Shaping a minibinder against human CPPED1

The binder covers a surface of CPPED1, a human serine/threonine-protein phosphatase, made largely of loops, with aromatic and other nonpolar side chains lying among charged ones. All structures and outcomes here are computed, and no experiment has tested them.

Target sequence: MSAAEAGGVFHRARGRTLAAFPAEKESEWKGPFYFILGADPQFGLIKAWSTGDCDNGGDEWEQEIRLTEQAVQAINKLNPKPKFFVLCGDLIHAMPGKPWRTEQTEDLKRVLRAVDRAIPLVLVSGNHDIGNTPTAETVEEFCRTWGDDYFSFWVGGVLFLVLNSQFYENPSKCPSLKQAQDQWLDEQLSIARQRHCQHAIVFQHIPLFLESIDEDDDYYFNLSKSTRKKLADKFIHAGVKVVFSGHYHRNAGGTYQNLDMVVSSAIGCQLGRDPHGLRVVVVTAEKIVHRYYSLDELSEKGIEDDLMDLIKKK

Starting binder, 88 residues: SMKVEIEIRADSPETLEEIIEYVKWIAEVAGLKVEITREGDTVRVEIKNVSRELLRMAFVLIITEARRLGAKVEFRIEVDGKTIPSTR

The two are predicted to dock like this:
């Protein structure tokens, strides 16, 4: 770990933990608190989409830079500060081995360095970051660049789990890596049950579903029905209350029993009519409340009074 | 060459109109050539001559939107003039 990484905004997850939040300091309820969720900055997609060549990546991403800089500026203005900023996958557009990947990565690192040093980053892997069919090599590249692909951490008595959801979409070239995550996940879910944590929350790039656990498979934006039901049942048994995802580039979601699936729209390229934006997520002792804000709205007006009242309530 | 035909059926004219507007928006943003026809309660969308990944994204976006709005969706994929079996 370089000196810049140790003291900078990139508190890379290592050893399946996040050093920004030492477990011994975060194991008891200390809420309310809030965090900011963004998804799919995906430097390069706007150009690739508009030219019809999503396979080779876009050769410019200046719009995504401006949008992500706007997001960072909006976050830096927030008072009180959020506990962390999570990016829920597809950090860049170019998949492993594709043109412009290095340049997109360097530009995103530069933009993210402007995040207030008091606000840790949490980085979730997406299919563009590790490939649609990950290999040991593509996972290693991600981990060298951004930190562990799956890990957990505690904030104020709340357990957060970050998953590499591409292992649930296509583990065919890395079955042992999927097996390792499955074993680790079962252990983490057991800890959640035993500790009676205040809440347990999952971040993963690919949503379990977009509206309903029973919806048809779409073979891209949701996980297969058998896979999503198995995961959802494991999460519910362990007391996980919500899963946050990106990937769809549109706001979506639904509830299965007492598990919420929340799909957050993009900072970068939109594939629907939502504005470019961020999700404010407030954690109280009783519940998790969240709202999507456009970048303009958050920047100009900040967090609405009802959410701010929850954040400041003691 | 690749071609996708999507057939969308709904009881509500407002639902079909909303789907048509979304398809038009996708086509404009992605620079796609689409043909849209409507016969009663049915809308047909034809997409040609795109990369496989772009076609996959556009196709999935369209069928997902139609299903979210309560419409029934059927589709057919052709590669070099040969129809590929599909699921519904």
């Amino acid at each position: 770990m370089s000196a810049a990484e140790a003291g900078g905004v990139f508190h890379r997850a290592r050893g399946r933990t996040l050093a920004a939040f030492p477990a011994e300091k975060e194991s008891e309820w200390k809420g309310p608190f809030y965090f900011i969720l963004g998804a799919d900055p995906q430097f390069g997609l706007i150009k690739a989409w508009s030219t019809g060549d999503c396979d080779n990546g876009g050769d410019e991403w200046e719009q995504e830079i401006r949008l992500t800089e706007q997001a960072v500026q909006a976050i830096n203005k927030l008072n009180p500060k959020p506990k962390f900023f999570v990016l829920c996958g597809d950090l860049i557009h170019a998949m492993p081995g594709k043109p412009w990947r290095t340049e997109q990565t360097e530009d995103l690192k530069r933009v993210l360095r402007a995040v207030d040093r008091a606000i840790p980053l949490v980085l979730v892997s997406g299919n563009h970051d590790i490939g649609n069919t990950p290999t040991a090599e593509t996972v290693e590249e991600f981990c060298r660049t951004w930190g562990d692909d799956y890990f957990s951490f505690w904030v104020g008595g709340v357990l957060f789990l970050v998953l590499n959801s591409q292992f649930y979409e296509n583990p065919s070239k890395c079955p042992s890596l999927k097996q390792a995550q499955d074993q680790w996940l079962d252990e983490q879910l057991s800890i959640a049950r035993q500790r009676h944590c205040q809440h347990a929350i999952v971040f993963q790039h690919i949503p379990l579903f977009l509206e309903s656990i029973d919806e048809d498979d779409d073979y891209y934006f949701n996980l297969s029905k058998s896979t999503r039901k198995k995961l959802a049942d494991k999460f519910i048994h362990a007391g996980v209350k919500v899963v946050f995802s990106g990937h769809y580039h549109r706001n979506a979601g639904g509830t299965y029993q007492n598990l919420d699936m929340v799909v957050s729209s993009a900072i970068g390229c939109q594939l629907g009519r939502d504005p470019h934006g961020l999700r404010v997520v407030v954690v109280t002792a009783e519940k998790i409340v969240h709202r999507y804000y456009s970048l303009d709205e958050l920047s100009e007006k900040g967090i609405e009074d009802d959410l701010m009242d929850l954040i400041k309530k003691k | 060459s690749m071609k996708v035909e999507i057939e969308i059926r709904a009881d509500s004219p407002e639902t079909l109109e909303e789907i048509i507007e979304y398809v038009k928006w996708i086509a404009e943003v992605a620079g796609l050539k689409v043909e849209i026809t409507r016969e009663g309660d049915t809308v047909r969308v034809e997409i040609k001559n795109v990369s496989r990944e772009l076609l996959r994204m556009a196709f999935v976006l369209i069928i997902t939107e139609a299903r979210r709005l309560g419409a029934k969706v059927e589709f057919r994929i052709e590669v070099d003039g040969k129809t590929i079996p599909s699921t519904r």

The binder's first helix lies against target Trp49 and Leu271. Its second shares those residues and extends across target Tyr220, Phe221 and Tyr248, while both helices reach target Arg250. Each mutant is built on and compared with the baseline, the best design so far.

Mutant 1. Binder Ala30 changes to Trp and Gly31 to Ser. Ala30, in the first helix, rests on target Trp49, while the loop residue Gly31 grazes target Ser50. Predicted binding is weaker, and the starting design remains the baseline. The mutant cannot be placed reliably on the target, so contacts offer no explanation, and neither change can be singled out.

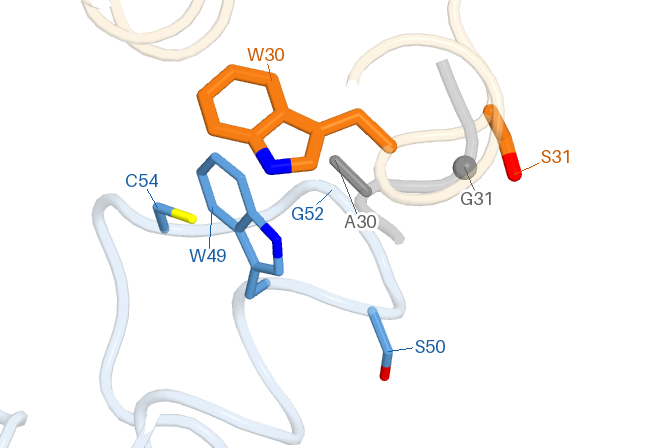
Binder Ala30 to Trp and Gly31 to Ser, with old side chains gray, new ones orange, and target Trp49, Ser50, Gly52 and Cys54 blue. In every panel, a dashed line is a polar contact in that particular model; the discussion ignores those that don't recur across predictions.

Mutant 2. The first helix takes Tyr22 to Glu and Ala30 to Gly. Tyr22 hydrogen-bonds to target Arg250 and the Leu271 backbone, and Ala30 touches target Trp49. Predicted binding is about the same, so the baseline stays. Glu22 forms salt bridges with target Arg250 and Arg273, while Gly30 only skims the surface. The charge pairs may offset lost packing, though the separate effects are unknown.

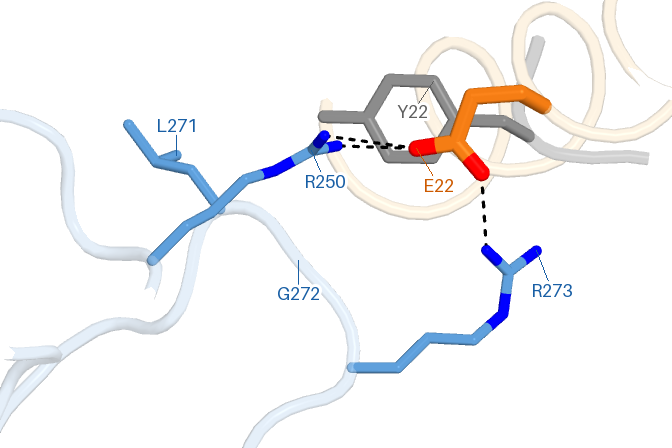
Binder Tyr22 to Glu, beside target Arg250, Leu271, Gly272 and Arg273.

Mutant 3. Binder Ala30, against target Trp49, changes to Phe, and Ser86, a loop residue with no lasting target contact, changes to Trp. Predicted binding is far stronger, and both changes enter the baseline. Phe30 spans target Trp49 and Leu271, Trp86 lies on target Tyr219, and binder Arg88 gains a salt bridge to target Glu169. Both rings plausibly bury more nonpolar surface, but the credit belongs to the pair.

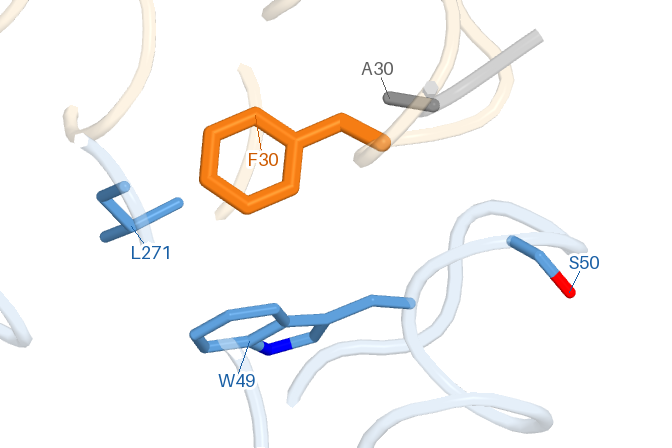
Binder Ala30 to Phe, with target Trp49, Ser50 and Leu271.

Mutant 4. Binder Tyr22 changes to Gln, replacing the side chain that hydrogen-bonds to target Arg250 and the Leu271 backbone. The result is far weaker predicted binding, and Tyr22 stays. No dependable bound arrangement emerges. Perhaps glutamine suffers from having neither tyrosine's ring and reach nor the charge that lets glutamate pair with arginine.

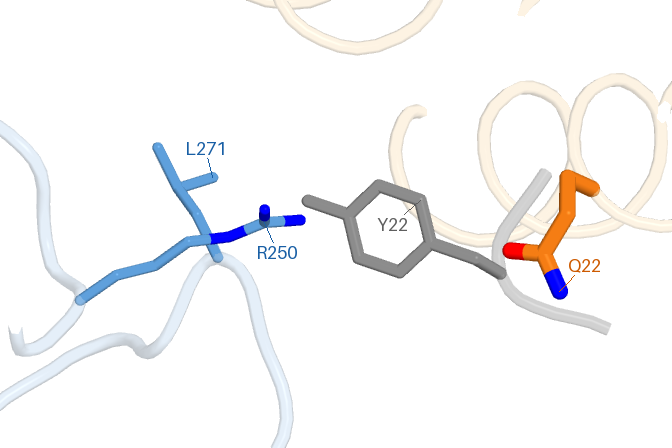
Binder Tyr22 to Gln, near target Arg250 and Leu271.

Mutant 5. In the second helix, Val60 changes to Tyr where it sits against target Asp218 and Phe221. Predicted binding weakens, and the baseline keeps valine. Tyr60 reaches target Leu210, Tyr219, Phe221 and Tyr248, but binder Leu54 loses target Trp49, and binder Arg56 loses its hydrogen bond to the target Tyr219 backbone. Accommodating the ring probably shifts the rest of the helix.

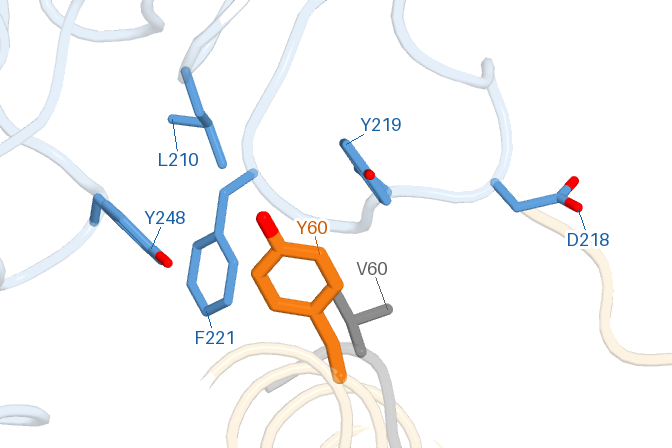
Binder Val60 to Tyr, among target Leu210, Asp218, Tyr219, Phe221 and Tyr248.

Mutant 6. Binder Ser51, a loop residue that brushes target Gly52 and Cys54, changes to Thr. Binding is predicted to be weaker, so the change is dropped. Thr51 hydrogen-bonds to the target Gly52 backbone, while binder Leu54 and Met57 lose contact with target Trp49 and Phe221, respectively. The new bond may come at the expense of more useful packing.

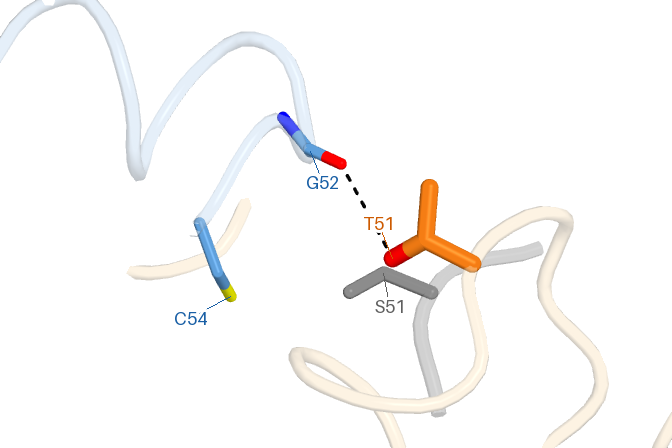
Binder Ser51 to Thr, next to target Gly52 and Cys54.

Mutant 7. Binder Ser51 changes to Asp, again starting from light contact with target Gly52 and Cys54. Predicted binding is stronger, making this the baseline. Asp51 nestles against target Cys54 and hydrogen-bonds to its backbone. Carboxylates are good acceptors for backbone NH groups, and that benefit seems to outweigh repulsion from nearby target Asp53.

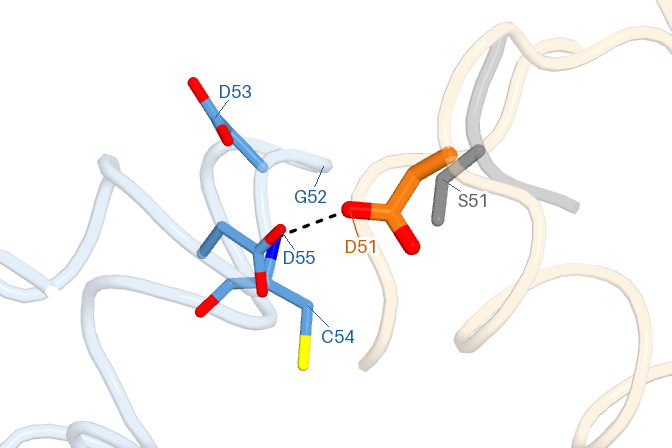
Binder Ser51 to Asp, along target Gly52, Asp53, Cys54 and Asp55.

Mutant 8. Thr64, a second-helix residue with no persistent target contact in this baseline, changes to Gln. Predicted binding is essentially unchanged, and threonine is retained. Gln64 hydrogen-bonds to target Asp218 and Tyr248, while binder Arg68 loses its salt bridge to target Glu211. The gain and loss may cancel, especially since polar groups must shed water to bond with each other.

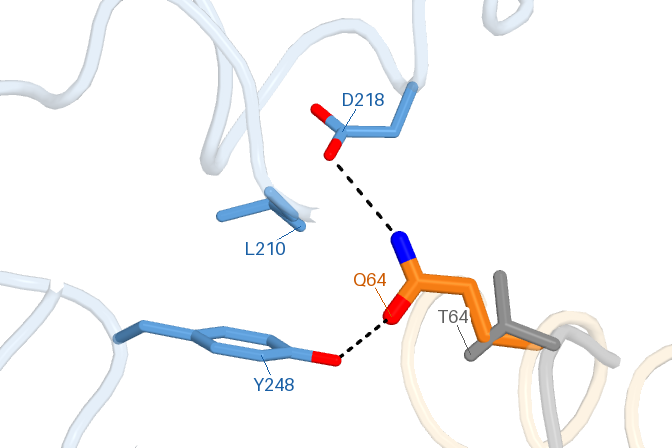
Binder Thr64 to Gln, with target Leu210, Asp218 and Tyr248.

Mutant 9. Binder Asp51, which touches target Cys54 and bonds to its backbone, changes to Trp. This mutant has far weaker predicted binding and is set aside. Trp51 bonds to the target Gly52 backbone instead, and binder Val29 and Gly31 lose their backbone hydrogen bonds to target Ser50 and Trp49. The large indole likely unseats this end of the interface.

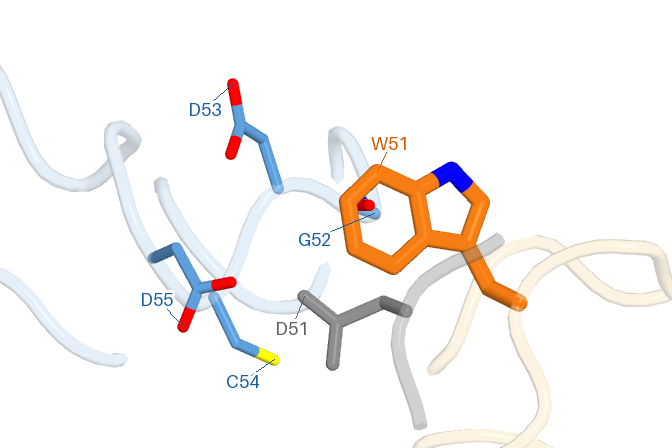
Binder Asp51 to Trp, beside target Gly52, Asp53, Cys54 and Asp55.

Mutant 10. Leu54 changes to Tyr in the second helix, where it meets target Trp49, Gly52 and Cys54. Predicted binding becomes much weaker, so Leu54 remains. Tyr54 keeps those partners and adds target Ala48 and Asp53, yet binder Met57 loses target Trp49, and binder Val29 loses its backbone bond to target Ser50. The ring may act as a wedge, touching more while displacing its neighbours.

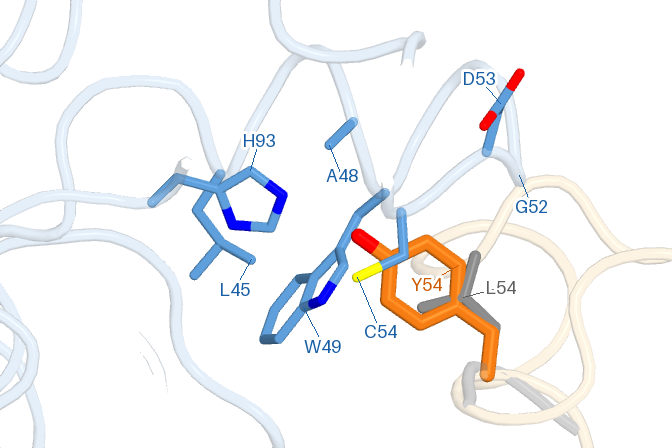
Binder Leu54 to Tyr, among target residues including Ala48, Trp49, Gly52, Asp53 and Cys54.

Mutant 11. Binder Thr64, still without a regular partner on the target, changes to Arg. Predicted binding is slightly stronger, and Arg64 joins the baseline. It lies along target Leu210 and forms salt bridges with Glu215 and Asp218. A long, positive side chain appears to suit this acidic loop, although loss of the bridge between binder Arg68 and target Glu211 may limit the gain.

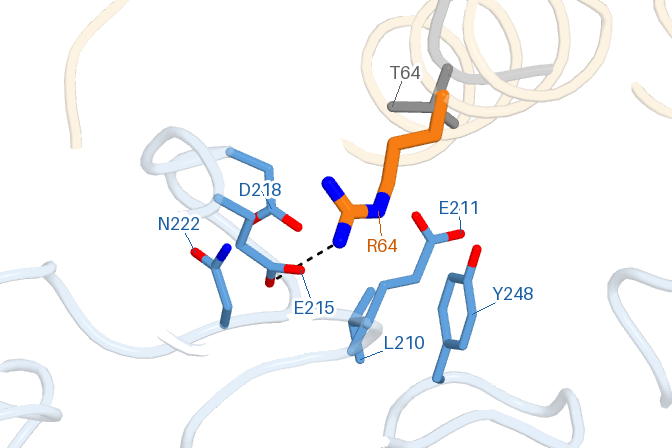
Binder Thr64 to Arg, near target residues including Leu210, Glu211, Glu215 and Asp218.

Mutant 12. The binder's terminal Arg88 changes to Leu. The arginine pairs with target Glu169, touches Tyr219 and Ser224, and hydrogen-bonds to the Asn222 backbone. Weaker predicted binding follows, leaving the baseline as it is. Leu88 finds no stable contact, probably because a hydrocarbon side chain can replace neither the charge nor the hydrogen-bond donors.

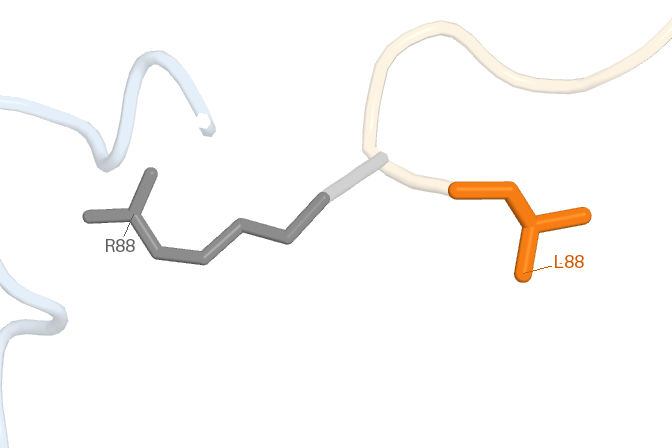
Binder Arg88 to Leu, with the old binder overlaid on the new pose and no target residue close enough to draw.

Mutant 13. Binder Asp51 changes to Asn and Arg64 to Tyr. Asp51 bonds to the target Cys54 backbone, while Arg64 touches target Leu210 and pairs with Glu215 and Asp218. Predicted binding is weaker, and neither change is kept. Asn51 makes only glancing contact. Tyr64 rests on target Leu210 and Tyr248 and hydrogen-bonds to Asp218 and Asn222. Losing the backbone bond, the salt bridges or both could account for the decline.

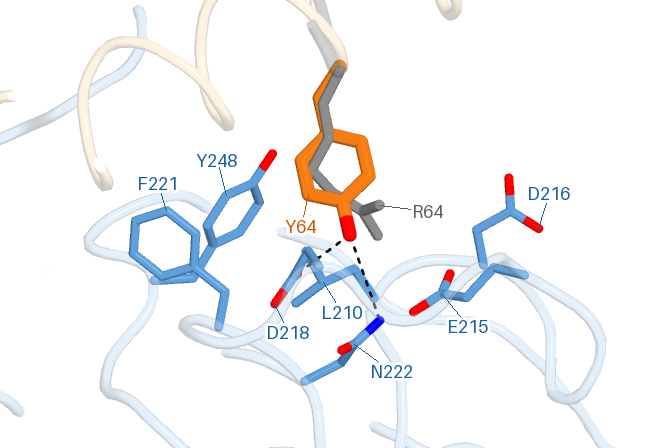
Binder Arg64 to Tyr, with target residues including Leu210, Glu215, Asp218, Asn222 and Tyr248.

Mutant 14. The second helix takes Met57 to Trp and Leu61 to Arg. Met57 contacts target Trp49, Tyr220 and Phe221, and Leu61 contacts target Phe221, Tyr248 and Leu271. Binding is predicted to be far weaker, and the baseline stands. The modelled placement is too uncertain to assign contacts. Extra bulk, a buried charge or both may disrupt this nonpolar centre.

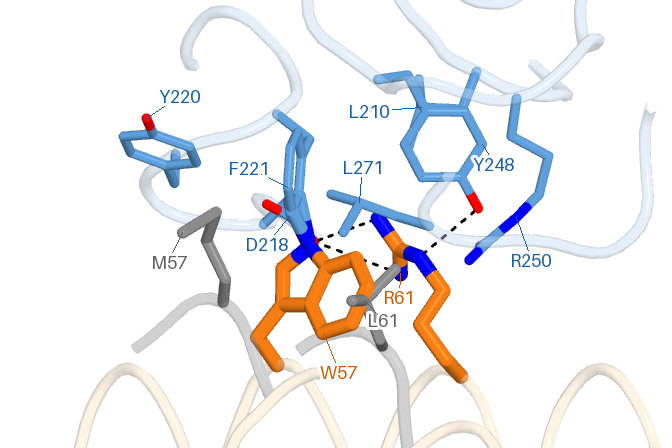
Binder Met57 to Trp and Leu61 to Arg, near target residues including Tyr220, Phe221, Tyr248 and Leu271.

The best design overall is mutant 11, which carries Ala30 to Phe, Ser51 to Asp, Thr64 to Arg and Ser86 to Trp. Its predicted binding is far stronger than the starting design's, and its interface is modelled with confidence.

Final sequence: SMKVEIEIRADSPETLEEIIEYVKWIAEVFGLKVEITREGDTVRVEIKNVDRELLRMAFVLIIREARRLGAKVEFRIEVDGKTIPWTR

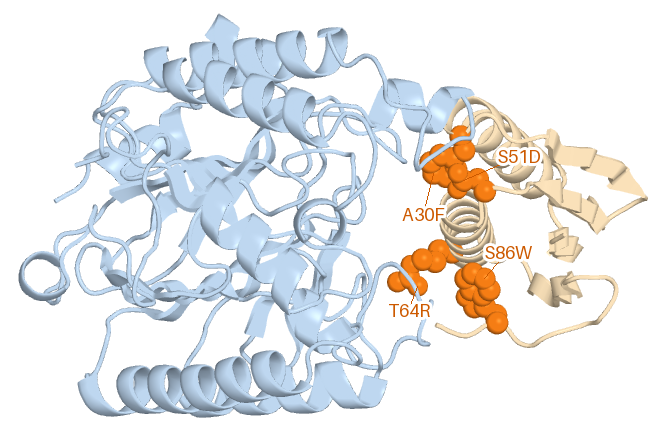
The final complex, with the target pale blue, the binder pale orange and side chains that differ from the start as orange spheres.

The predictions favor a nonpolar centre, with binder Phe30, Leu54, Met57, Val60 and Leu61 covering target Trp49, Phe221 and Leu271, and binder Trp86 reaching target Tyr219. The evidence supports Phe30 and Trp86 only as a pair.

Around that centre, they favor well-matched polar groups on the binder: Asp51 for the target Cys54 backbone, Arg88 for target Glu169 and, more modestly, Arg64 for target Glu215 and Asp218. Binder Tyr22 suits target Arg250, although glutamate there is tolerated alongside Gly30.

They disfavor tyrosine at binder positions 54 and 60, threonine or tryptophan at 51, glutamine at 22, leucine at 88, and Trp57 combined with Arg61. In these models, a new contact tends not to pay when it costs the packing or backbone hydrogen bonds around target Trp49.